Researcher: How does a small helical protein hold on to exposed strands and loops, where greasy side chains sit among charges and bare backbone? The target is a SET domain-containing protein from Morchella, possibly just one domain of it, and the binder is a 66-residue minibinder.

Target: MTTESPFVILDVPNKGQSVFAVRFIPAGTSLFQEPPIITVEDAQATAKIVSLNRAFSQLSAEQKTAYLSLCNSQPASDTALTEVDIAVLGIWKTNTFVLDDQGMINGIFQMSSRLNHSCLGGENAHWEWSEEEKLMRFWTDRDIEAGEEITHCYRPDWRMGTKNRREALMENYGFWCTCKVCESPEED

Starting design: MSLEELIRRTIQAASLRDPKRLRYYARRLERLAEEAGDDEKLRRNAERGARYATVVAEFYERRQRR

Here is the predicted structure of the unmutated complex.
């Protein structure tokens, strides 16, 4: 009997770490679940910076290492902040998940951050957050063939055409989207 | 051929469900991993890429024989 994962992580040029199926995965499959590395509950950006720094300082060394291993797409800052503070904030801006409808609860996750983006309609997975359990869960939405990348939509709330969407993705996440939705004809 | 190009071509071969290309890239990635020396990041990603290519090739080889 094998307990091997149905997916593998690869470092992909210009995308960073990416998750790929190595087996057929039926629709409706629970892929994984995980607790956050860190959560911050604050509606104001300025207060989130202070709360983020406090929360980060309280992490274990192992948790800090996991956090600092995540993608950072933000340009280097010329502020008076330390290099660590700049990295923590950049990683936050790149990888945060908005966990509630009002945007007041945000979190950083280790495995969830490894899944790349596909624009809405092209993705094959989604996530759900359980406030009661403090767990993130990812589920497949369709059958996934061996070799396919497992993706979710980073901003299912966005309503914009391909050009504006690609520019927003570049600004917020540091990549030019080449998903099938962006490379198929579509209207704004 | 660099690790980055081999990974990209491996993913393309998987999307084409082409086990012969996948086997070829798996061998290339294994060689790159063996030649990595002290570069643990390169070695690890090359090994993961080779495993991905091998397992996916085996999957489609089995499907094609049925």
């Amino acid at each position: 009997m094998t307990t091997e994962s149905p997916f593998v992580i690869l470092d992909v040029p210009n995308k960073g770490q990416s998750v790929f199926a190595v087996r057929f995965i039926p629709a409706g499959t629970s892929l994984f679940q995980e607790p956050p590395i860190i959560t911050v509950e604050d509606a104001q950006a300025t207060a989130k910076i202070v709360s983020l720094n406090r929360a980060f300082s309280q992490l274990s060394a192992e948790q800090k290492t996991a956090y600092l291993s995540l993608c950072n797409s933000q340009p280097a800052s010329d502020t008076a902040l330390t290099e660590v503070d700049i990295a923590v904030l950049g990683i936050w801006k790149t990888n945060t998940f908005v966990l509630d409808d009002q945007g007041m609860i945000n979190g950083i996750f280790q495995m969830s951050s490894r899944l790349n983006h596909s624009c809405l309609g092209g993705e094959n997975a989604h996530w759900e957050w359980s406030e009661e359990e403090k767990l993130m869960r990812f589920w497949t939405d369709r059958d996934i063939e061996a070799g396919e990348e497992i993706t979710h939509c980073y901003r299912p709330d966005w309503r914009m055409g391909t050009k504006n969407r690609r520019e927003a993705l570049m600004e917020n996440y540091g990549f030019w989207c080449t998903c099938k939705v962006c490379e198929s004809p579509e209207e704004d | 051929m660099s690790l980055e190009e081999l990974i990209r071509r491996t993913i393309q071969a998987a999307s084409l469900r082409d086990p012969k290309r996948l086997r070829y890239y798996a061998r290339r990635l294994e060689r790159l991993a063996e030649e990595a020396g002290d570069d643990e990041k390169l070695r690890r990603n090359a090994e993961r890429g080779a495993r991905y290519a091998t397992v996916v090739a085996e999957f489609y080889e089995r499907r094609q024989r049925r």

Modeller: It has to cover nonpolar surface without stranding polar groups away from water. The structures and binding effects here are all computed rather than measured, and may be mistaken.

Researcher: The first trial is N45E+E47R, in binder helix 3. N45 touches target D11 and hydrogen-bonds to its backbone, while E47 has no steady contact. Does the variant outperform the starting design?

Modeller: No, it is predicted to underperform, and its position on the target is uncertain. A glutamate beside D11 could be repelled, though either substitution may be responsible.

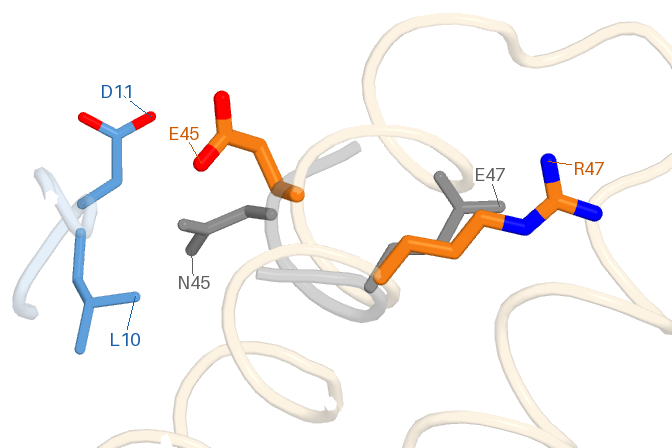
N45E+E47R near target L10 and D11, with old side chains gray, new ones orange and target residues blue. These views use one predicted model apiece and draw its polar contacts as dashes; a bond that most other predictions lack is treated as absent in the text.

Researcher: Gain, loss or no change from N45F alone, replacing that same partner of target D11?

Modeller: A large predicted loss, with no dependable docking. A bulky nonpolar ring probably makes a poor neighbour for a carboxylate.

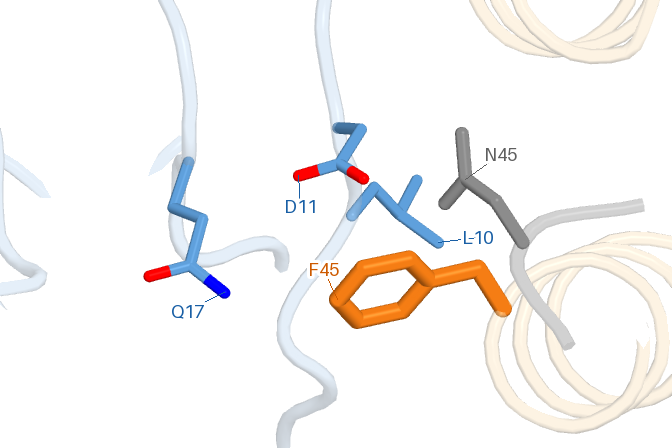
N45F beside target L10, D11 and Q17.

Researcher: Suppose someone swaps in A14Q+F59W. A14, in helix 1, grazes target G147, and F59, in helix 3, rests on target F24 and A146. Is that an upgrade?

Modeller: No, a large predicted downgrade, and the binder finds no convincing placement. Both side chains grow, so crowding is plausible, but I can't separate their effects.

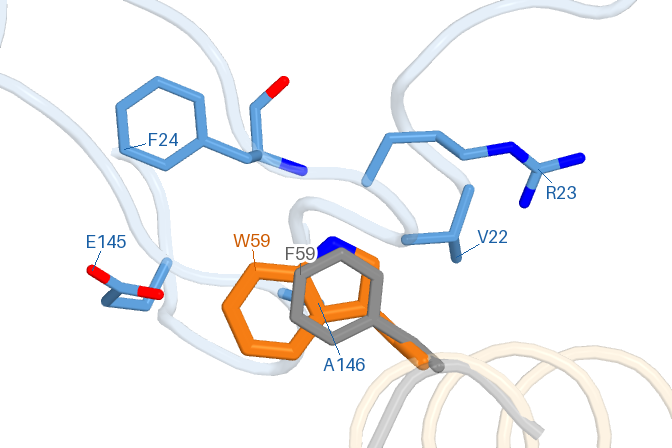
F59W, laid onto the earlier design's pose, with target V22, R23, F24, E145 and A146.

Researcher: Y52, in helix 3, lies against target V8, L10, F20 and G147, and hydrogen-bonds to the G147 backbone. Would Y52F outcompete the starting design?

Modeller: Yes, the prediction says it would, and it becomes the working design. The ring keeps its neighbours and adds target V22, while binder A14 settles against G147. Its own hydrogen bond disappears, as does N45's. I infer that this patch mainly values the ring, with the hydroxyl dispensable.

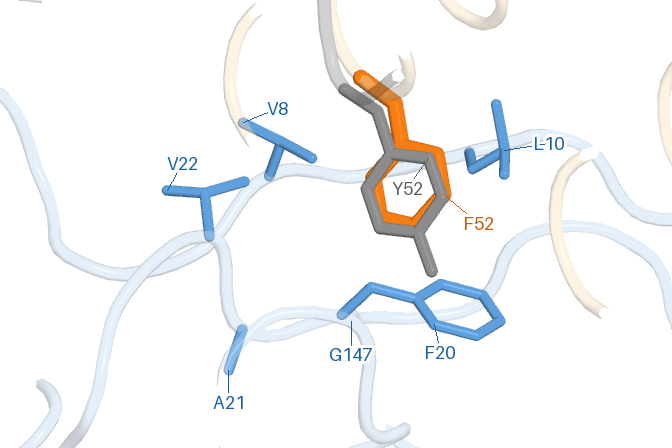
Y52F among target V8, L10, F20, A21, V22 and G147.

Researcher: Binder E4, in helix 1, touches target P13, and binder R17, in a loop, touches target E145. What happens to binding with E4D+R17Q?

Modeller: Predicted binding increases, and both substitutions join the working design. D4 still meets P13, while the new glutamine only brushes E145. These contacts don't explain the gain, and neither substitution can take the credit alone.

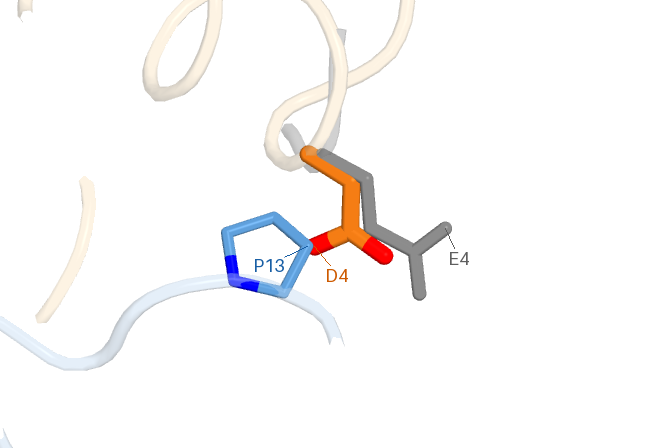
E4D beside target P13.

Researcher: In helix 3, R48 now forms a salt bridge with target D11, and Y60 touches target A146 and hydrogen-bonds to its backbone. Tell me whether R48A+Y60H leaves binding better or worse.

Modeller: Much worse, as modelled. A48 hardly reaches target V8, I9 and L10, and H60 only skims A146, although binder N45 regains its hydrogen bond. Weakening both ends of the helix's grip together may be the trouble.

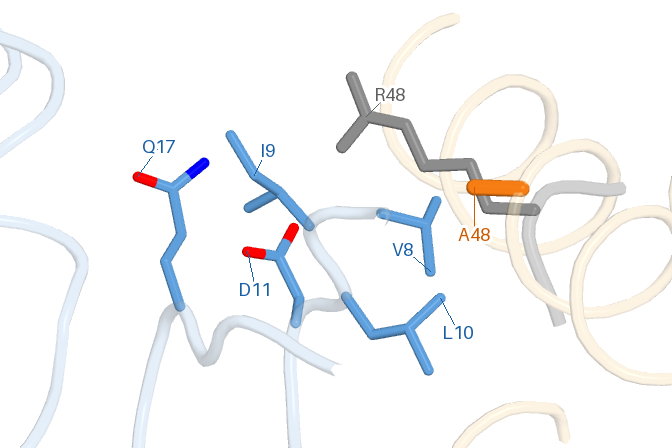
R48A with target V8, I9, L10, D11 and Q17.

Researcher: Binder D4 meets target P13, and V56, in helix 3, sits against target V22, A146 and G147. Does D4G+V56T outperform the working design?

Modeller: No, it is predicted to underperform badly, with no reliable binding arrangement. Glycine can loosen a helix, and threonine brings a hydroxyl to a nonpolar contact. This pair can't show which matters.

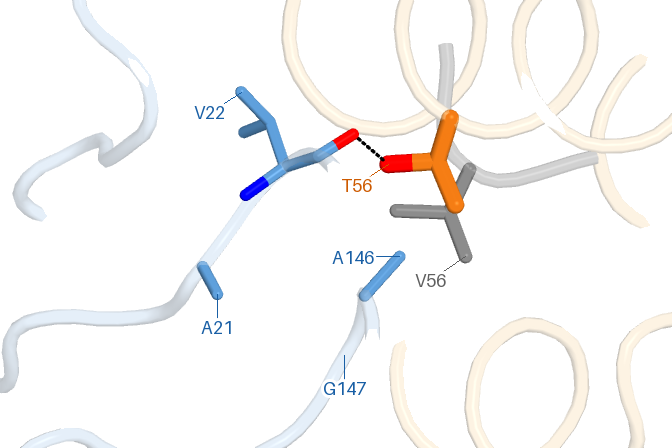
V56T near target A21, V22, A146 and G147.

Researcher: Binder F52 covers target V8, L10, F20, V22 and G147. Gain, loss or no change from restoring tyrosine with F52Y?

Modeller: No real change is predicted, so F52 stays. Tyrosine recovers the G147 hydrogen bond and gives up V22. Binder I11 picks up target L10, while A14 leaves G147. Either ring seems to serve, so phenylalanine's earlier advantage may depend on the surrounding sequence.

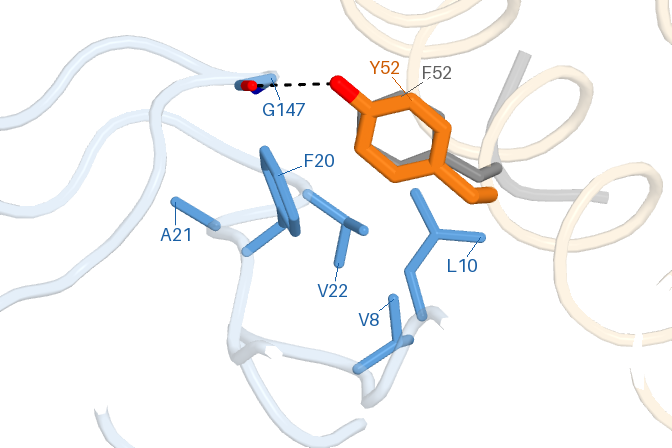
F52Y among target V8, L10, F20, A21, V22 and G147.

Researcher: V55, in helix 3, touches target V22. Would swapping in V55L be an upgrade?

Modeller: Yes, a predicted upgrade, and the working design takes it. L55 keeps the V22 contact, which F52 relinquishes. Binder I11 reaches target L10, and binder R44 forms a salt bridge with target D11. Leucine is longer and suits a helix better than valine, which may help the whole face settle.

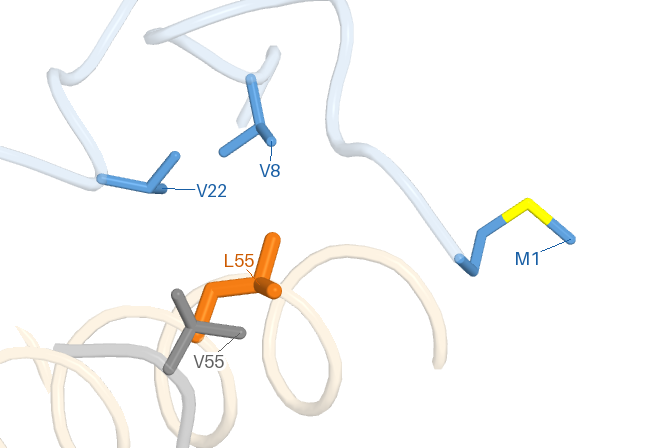
V55L with target M1, V8 and V22.

Researcher: I11, in helix 1, nestles against target L10, V12 and F20. Would I11R outcompete the working design?

Modeller: No, it is expected to lose heavily, and no trustworthy complex emerges. Those neighbours are all nonpolar, so they probably offer little to compensate for burying a charge.

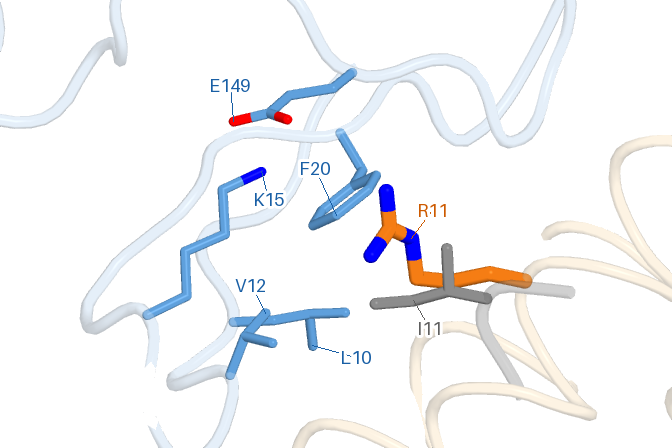
I11R with target L10, V12, K15, F20 and E149.

Researcher: Binder L55 touches target V22, and binder F59 lies on target R23, F24 and A146. What does L55E+F59D do to binding?

Modeller: Predicted binding stays put, so neither is kept. E55 still touches V22 and forms a salt bridge with R23. D59 meets R23 and A146 and hydrogen-bonds to the F24 backbone. Elsewhere, binder N45 and R51 gain hydrogen bonds to the backbone of target D11 and S5, respectively, but R44 and R48 lose their salt bridges to D11. New polar contacts may roughly repay what is lost.

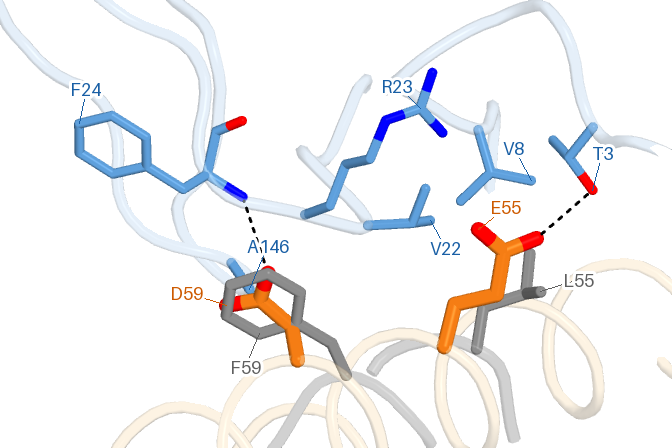
L55E+F59D with target T3, V8, V22, R23, F24 and A146.

Researcher: Back at binder I11, against target L10, V12 and F20, does I11F leave binding better or worse?

Modeller: Worse, by prediction, so isoleucine stays. The ring touches the same residues and binder Y60 gains a hydrogen bond to target E145, but A14 comes off target G147. Shape seems to matter as well as greasiness, with the larger ring perhaps nudging helix 1 away.

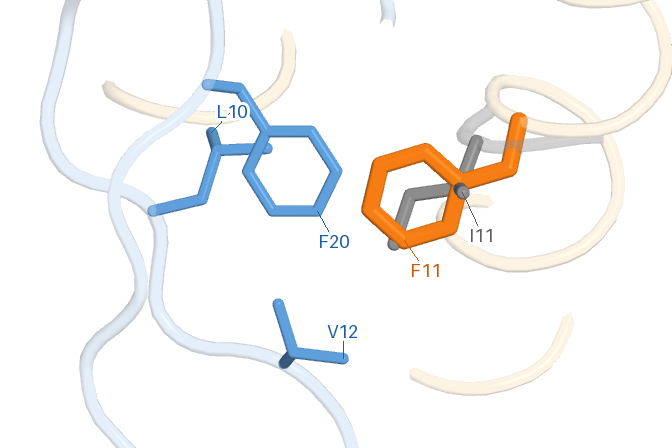
I11F against target L10, V12 and F20.

Researcher: In the working design, binder N45 touches target D11 without the hydrogen bond. Does N45F outperform it in this setting?

Modeller: No, it is predicted to underperform, though less severely than before. F45 touches D11, but binder R44 loses its salt bridge there. Again, the ring seems ill suited to this charged spot.

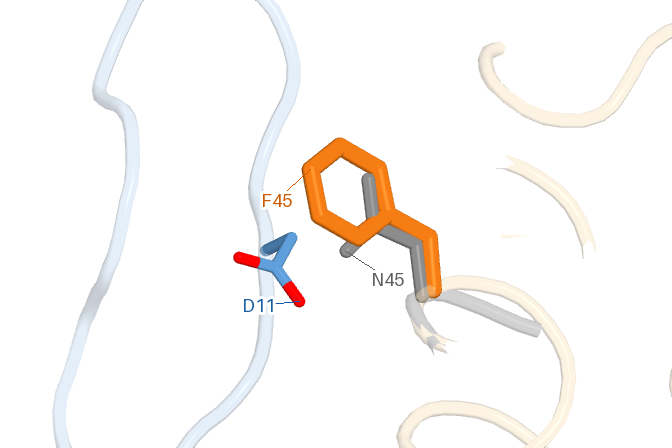
N45F beside target D11.

Researcher: Binder V56 touches target V22, A146 and G147, and binder Y60 rests on A146 and hydrogen-bonds to its backbone. Gain, loss or no change from V56T+Y60I?

Modeller: No appreciable predicted change, and the working design stands. T56 keeps only A146, and I60 has no lasting contact. Binder Q17 now hydrogen-bonds to the A146 backbone and binder R51 reaches target V8, perhaps compensating. So neither V56 nor Y60 looks indispensable. That casts suspicion on D4G and R48A in the earlier pairs, without isolating either.

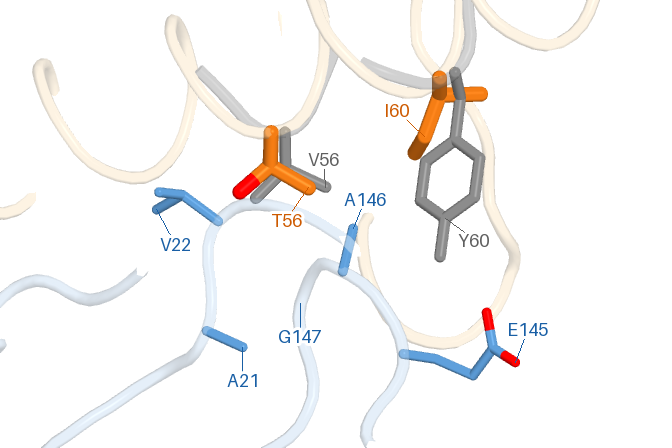
V56T+Y60I with target A21, V22, E145, A146 and G147.

Researcher: I7, in helix 1, touches target L10 and P13. Would I7T be an upgrade?

Modeller: No, more of a wash in the prediction, so it isn't kept. T7 holds P13 but lets go of L10, suggesting that this contact contributes little.

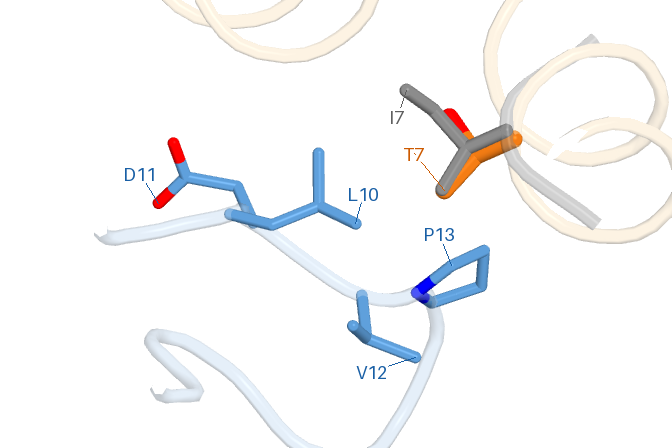
I7T near target L10, D11, V12 and P13.

Researcher: Which design comes out best overall?

Modeller: The one carrying E4D+R17Q+Y52F+V55L. It is predicted to bind far better than the start, with a confidently modelled interface.

Final design: MSLDELIRRTIQAASLQDPKRLRYYARRLERLAEEAGDDEKLRRNAERGARFATLVAEFYERRQRR

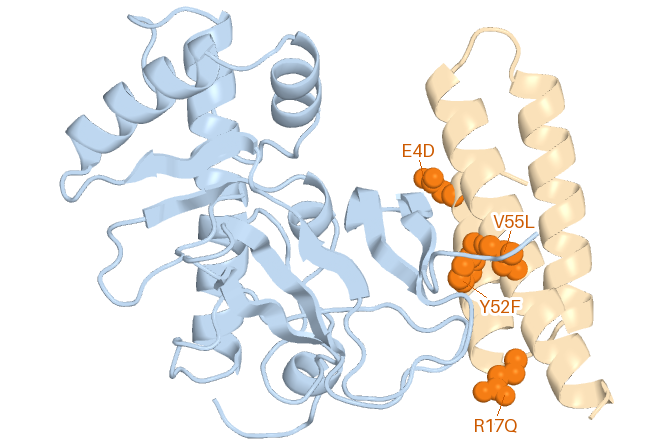
The whole final complex, with the target pale blue, the binder pale orange and side chains that differ from the start as orange spheres.

Researcher: What does this target want from a binder?

Modeller: The predictions favor a fitted nonpolar centre. That means an aromatic ring at binder position 52, over target V8, L10, F20 and G147, and isoleucine at binder 11, against target L10, V12 and F20. Leucine is preferred to valine at binder 55, beside target V22.

Around target D11, they favor polar company: asparagine at binder 45, with arginines at 44 and 48, although those salt bridges can be traded for other contacts. At the other end, binder V56, F59 and Y60 cover the region of target A146, and binder R63 pairs with target E145. That end accepts some paired substitutions, including acids at binder 55 and 59 near target R23, without a gain. Binder D4 and Q17 are supported only together, and position 7 tolerates threonine.

The predictions argue against arginine or phenylalanine at binder 11 and phenylalanine at 45. They also disfavor N45E+E47R, A14Q+F59W, R48A+Y60H and D4G+V56T, though only as pairs.